Side-chain changes in a minibinder against an HTH domain-containing protein

The target is an HTH domain-containing protein from the Bacteroidota/Chlorobiota group.

Target sequence: MALYNYINRIERMDTLIRRKSTGTPKELAEKLNISERWLYIFLDELRSELNCPIRYDRRQRSYVYEIPGRVTIGFKSEMVN

Starting binder: ESDLEILARLINRMSPEEVRRIARFFIRLMEAGGEASEMPDVYEILKLLVDGDDDEAKKVLDRLIAERAAAQQ

Folding the sequences together gives this model.
Amino acid sequence: MALYNYINRIERMDTLIRRKSTGTPKELAEKLNISERWLYIFLDELRSELNCPIRYDRRQRSYVYEIPGRVTIGFKSEMVN
Amino acid sequence: ESDLEILARLINRMSPEEVRRIARFFIRLMEAGGEASEMPDVYEILKLLVDGDDDEAKKVLDRLIAERAAAQQ
Repeated sequence: MALYNYINRIERMDTLIRRKSTGTPKELAEKLNISERWLYIFLDELRSELNCPIRYDRRQRSYVYEIPGRVTIGFKSEMVN
Repeated sequence: ESDLEILARLINRMSPEEVRRIARFFIRLMEAGGEASEMPDVYEILKLLVDGDDDEAKKVLDRLIAERAAAQQ
């Protein structure tokens, strides 16, 4: 299902970013089994629609969050407030 | 969990503004991947949500869920 796959990709990417293990844009696209073009669109939409502050850090060879946090879609835990 | 059940959960648990932003997000991903024609019912519901036609979106969603449940029981 398309939505489930998008949510799964978001969760996998979030895990890789938090661990600072995405690799280069090409490597991340390969890990997620998507094209680089789709990856750039995906990142742009996360920034614009979900206000997710992602940047590429050349020293760490990984995408990183500019502010500590995580991205999630759908159900939000009430325990986190 | 089917895409219809995911949509129902999002609509019931999130504010209208959050739902609209997520709907725009999914639409753009579906269009970028050429997947809109593969999932026409989901795409239609998402477009209705983006346009603010929330009542119609819920009506379409509820009808499709009911049809699926009837076919299985």

Every structure and binding outcome here is a prediction, with no experimental measurement behind it.

The first mutant combines I6→V in the binder's first helix with F26→Y in its second. The complex is predicted to hold together far less tightly than with the starting design, our running best. Originally, binder I6 rests against target L3, Y4 and I7, and binder F26 against target L3, Y6 and I7. The mutant has no reliable pose. Valine removes a carbon and tyrosine brings a hydroxyl to a greasy patch, so either could be responsible.

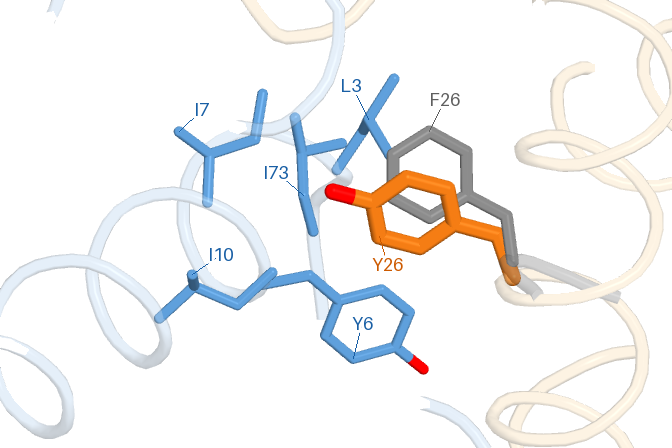
F26→Y beside target L3, Y6, I7, I10 and I73, with the old side chain gray, the new one orange and the target's residues blue. In every panel, a dashed line is a polar contact in that particular model; the text follows the consensus of the predictions, so the two can differ.

The variant with M14→L, in a binder loop, and F26→W shows a large loss in predicted affinity. M14 has no steady contact with the target to lose, and the mutant cannot be placed with confidence. The bulky tryptophan may not fit where phenylalanine did, though the pairing leaves that unproven.

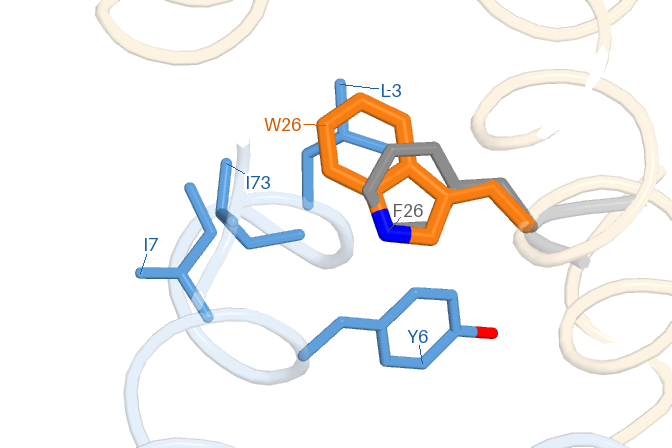
F26→W with target L3, Y6, I7 and I73.

Checked computationally, L29→K in the binder's second helix looks like a major downgrade. The leucine nestles against three target aromatics, Y6, W38 and F42, while the lysine version finds no convincing pose. Burying a charge among those rings is probably too costly.

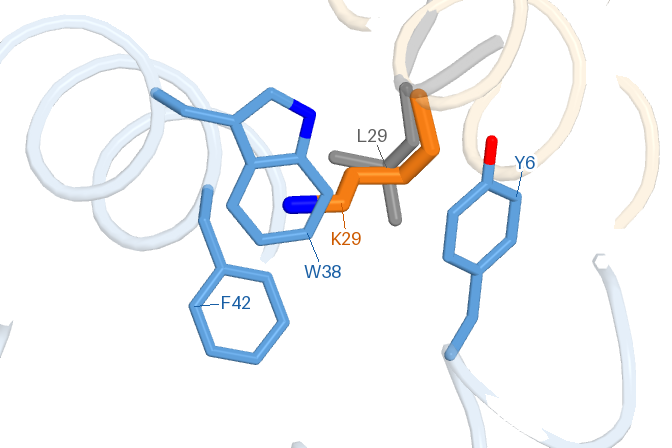
L29→K, laid onto the earlier design's pose, with target Y6, W38 and F42.

Modelling D3→M in the first helix with R21→Q in the second suggests much poorer binding. Binder D3 touches target M1 and L3 and hydrogen-bonds to the backbone of A2, L3 and Y4, whereas binder R21 only grazes target S48 and E49. Aspartate is well suited to capping the exposed backbone NH groups at the start of a helix, and methionine cannot do that job. This makes D3→M the likelier culprit, but the mutant offers no dependable pose to inspect.

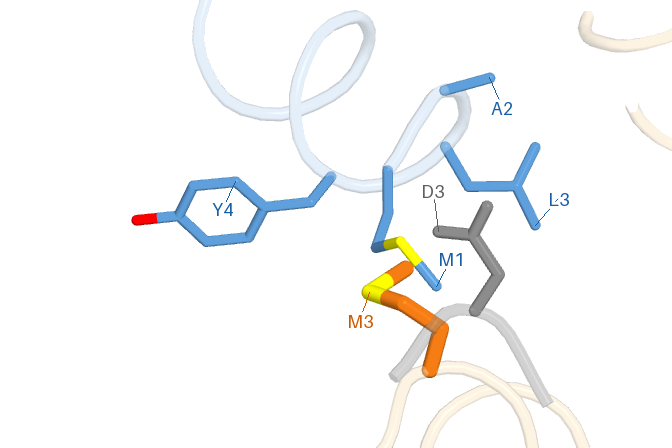
D3→M, laid onto the earlier design's pose, with target M1, A2, L3 and Y4.

With L46→Y in the binder's third helix, the complex is expected to be far weaker than the running best. The leucine only brushes target L3, which hardly explains why the mutant's placement becomes so uncertain. Perhaps the larger ring disturbs the packing of the binder's own helices.

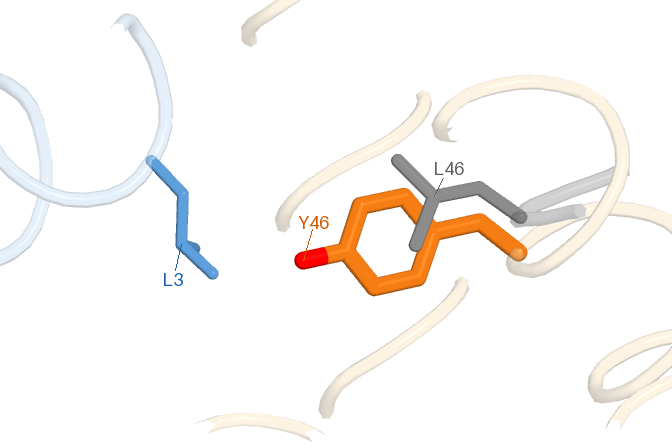
L46→Y with target L3.

The variant carrying F26→L and A32→N, both in the second helix, gives a loss in computed affinity. Binder L26 keeps target L3 and Y6 but no longer reaches I7. Binder N32 still touches target I41, without the backbone hydrogen bond that alanine made to R37. Elsewhere, binder L29 gains target E45 and binder R13 loses target F75. Both changed positions give something up, so the blame cannot be assigned.

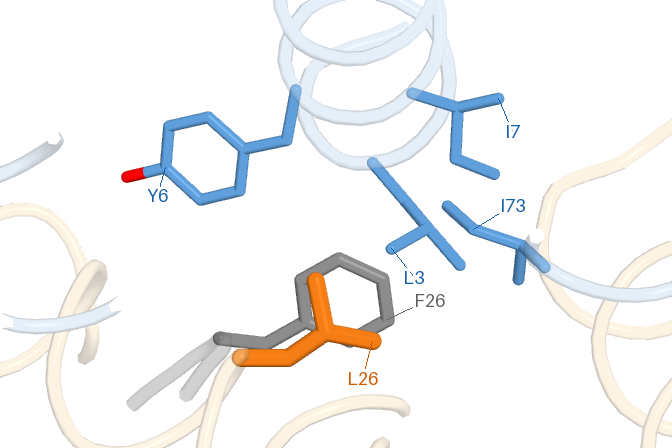
F26→L with target L3, Y6, I7 and I73.

In silico, V19→L with R28→K, both in the second helix, looks like an upgrade. Binder position 19 makes no steady target contact with either side chain. Binder K28 lies against target E45 as the arginine did, but without its salt bridge. These contacts do not explain the gain, and neither change can take sole credit. Both are carried forward in the new running best.

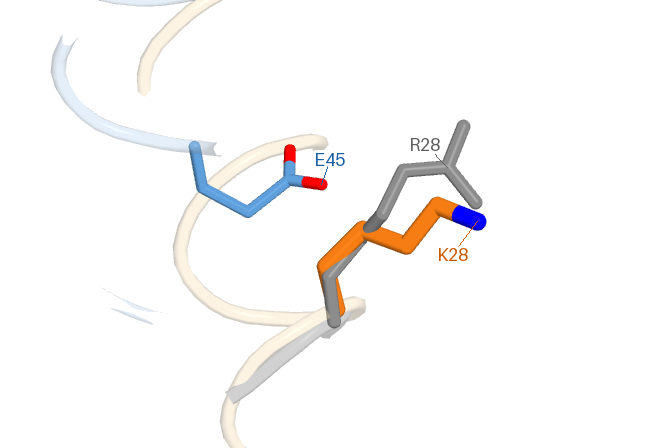
R28→K with target E45.

Calculations on D3→N with A32→P suggest poorer binding than the running best. Binder N3 keeps its contact and backbone hydrogen bond with target L3, but loses M1 and the bonds to A2 and Y4. Binder P32 still touches target I41, and a backbone hydrogen bond between binder M30 and target Y6 disappears. A neutral amide is plausibly a weaker cap than aspartate, though proline may also strain the binder's helix.

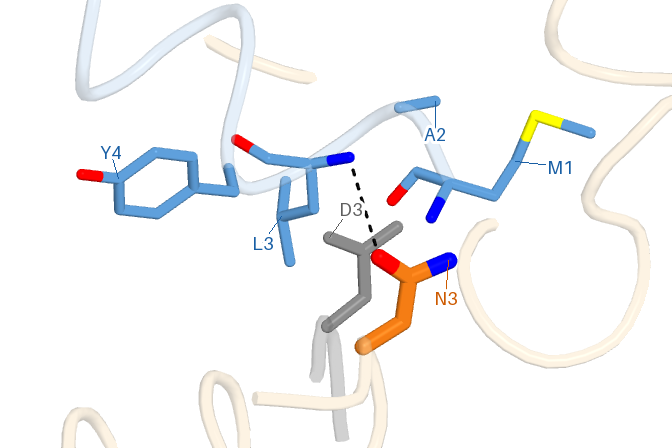
D3→N with target M1, A2, L3 and Y4.

The L7→I variant, changed in the first helix, is predicted to bind about as tightly as the running best. Both side chains lean on target L3, so this contact seems to accept either hydrophobic shape. The leucine stays.

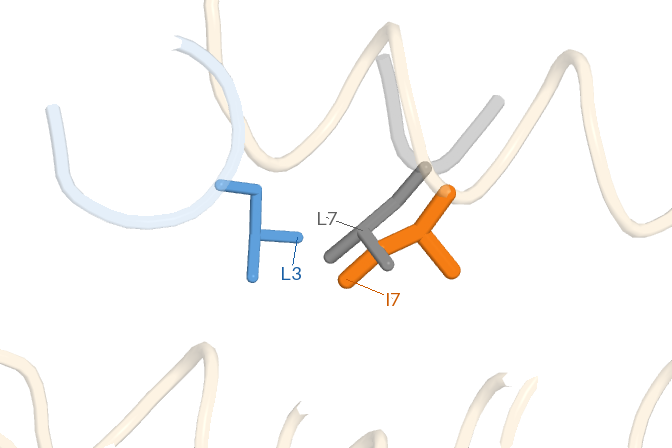
L7→I with target L3.

Variant E35→L, in the loop after the binder's second helix, brings a large drop in modelled affinity. The glutamate both touches target Y6 and hydrogen-bonds to it, and leucine can only touch. Binder F26 gains target I10 and binder K28 gains target E49, but binder D3 loses its bonds to target A2 and Y4, and binder I6 loses target I7. The missing polar link may let the binder shift.

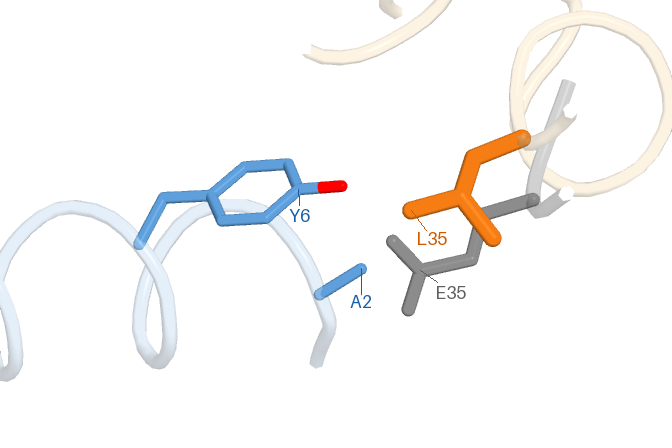
E35→L with target A2 and Y6.

Checked by computation, E35→Y also looks like a steep downgrade. The new tyrosine makes only glancing contact with target Y6, and the bond from binder M30 to that residue goes too. Neither replacement keeps the glutamate's hydrogen bond, which suggests that it matters more here than added hydrophobic surface.

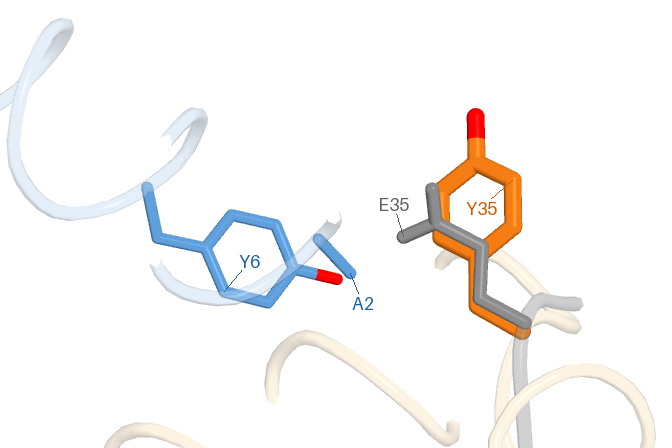
E35→Y with target A2 and Y6.

Modelling L29→Y points to much poorer binding. Where leucine fits against target Y6, W38 and F42, tyrosine yields no trustworthy pose. Taken with the lysine result, this suggests a site that wants a compact, wholly nonpolar side chain.

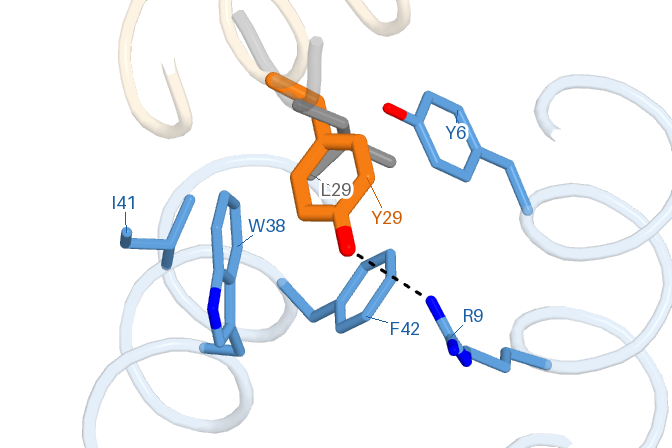
L29→Y with target Y6, R9, W38, I41 and F42.

The complex with the A32→K variant is predicted to be tighter than the running best. In that design the alanine touches only target I41. Lysine keeps this contact, reaches target E45 to form a salt bridge, and restores the backbone hydrogen bond to R37. Nearby, binder L29 gains target I41 and E45 and binder E35 gains target W38, while binder F25 loses target F42 and binder M30 loses its bond to target Y6. Lysine probably suits the spot because its carbon chain can lie along the isoleucine while its charge meets the glutamate. This mutant becomes the running best.

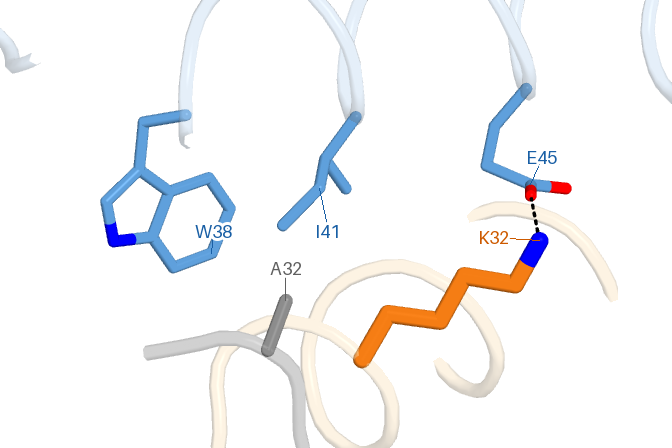
A32→K with target W38, I41 and E45.

Variant M14→N shows essentially no change in predicted affinity. The binder's methionine skims target I73, the asparagine skims G74 instead, and binder I22 loses its contact with I73. This loop position appears to contribute little, and M14 is kept.

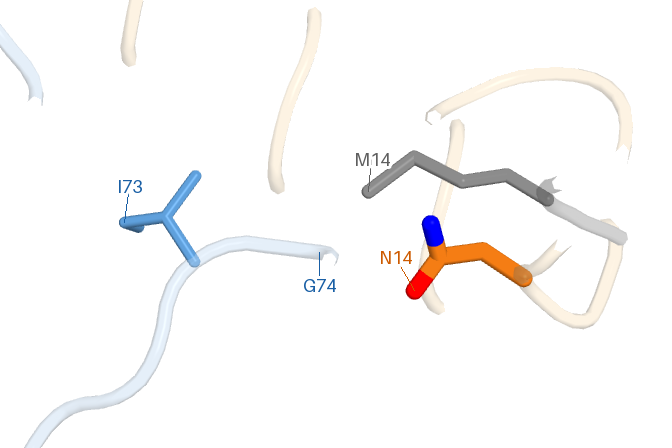
M14→N with target I73 and G74.

In silico, F26→I looks like a severe downgrade. Of the phenylalanine's three target partners, L3, Y6 and I7, isoleucine retains only L3. Binder D3 also loses target M1 and its bonds to A2 and Y4. This change stands alone, so it shows that position 26 matters in its own right, probably because a short, branched side chain cannot span the patch as the flat ring does.

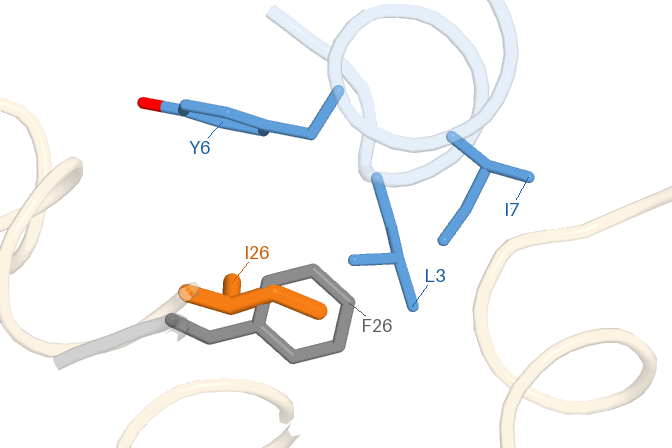
F26→I with target L3, Y6 and I7.

Calculations on E44→R, in the binder's third helix, suggest roughly unchanged binding. Neither side chain has a steady contact with the target, which may be why reversing the charge does so little. Binder D3 loses its touch on target M1, and the change is not kept.

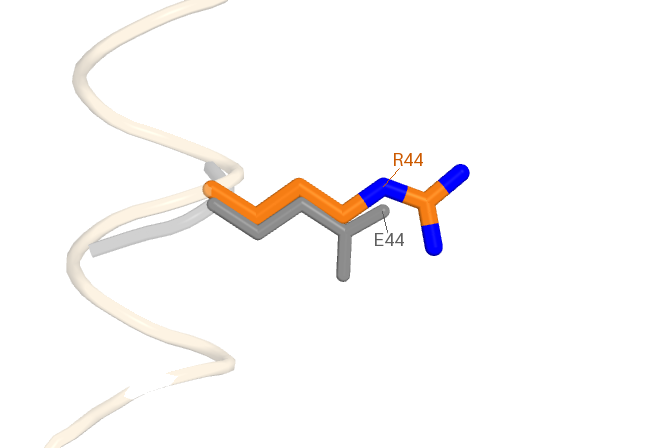
E44→R, with no target residue close enough to be drawn.

The best design overall carries V19→L, R28→K and A32→K. It has a confidently modelled interface and is predicted to bind better than the start.

Final binder: ESDLEILARLINRMSPEELRRIARFFIKLMEKGGEASEMPDVYEILKLLVDGDDDEAKKVLDRLIAERAAAQQ

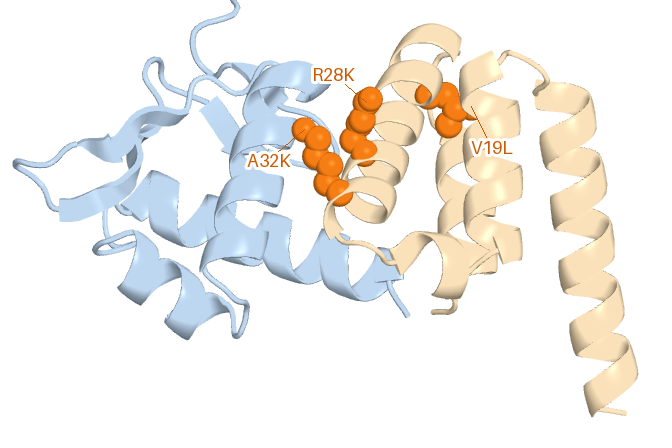
The whole final complex, with the target pale blue, the binder pale orange and the side chains that differ from the start as orange spheres.

The predictions favor a hydrophobic center held by a few well-placed polar contacts. The binder wants phenylalanine at 26, across target L3, Y6 and I7, and leucine at 29, against target Y6, W38 and F42. Binder I6 and F25 extend that surface, although neither was varied alone. Around it, the models favor aspartate at binder position 3 to cap the backbone of target A2 to Y4, glutamate at 35 to bond with target Y6, and lysine at 32 to pair with target E45. Binder L19 and K28 are supported only as a pair, and the untested R24 makes a salt bridge with target E49.

The predictions argue against a charge or a larger polar ring at binder position 29, giving up the hydrogen bond at 35, and tyrosine at 46. Every mutant that replaced binder F26 or D3 also fared worse, though most carried a second change. Binder positions 7, 14 and 44 tolerate the swaps tried, with no predicted gain.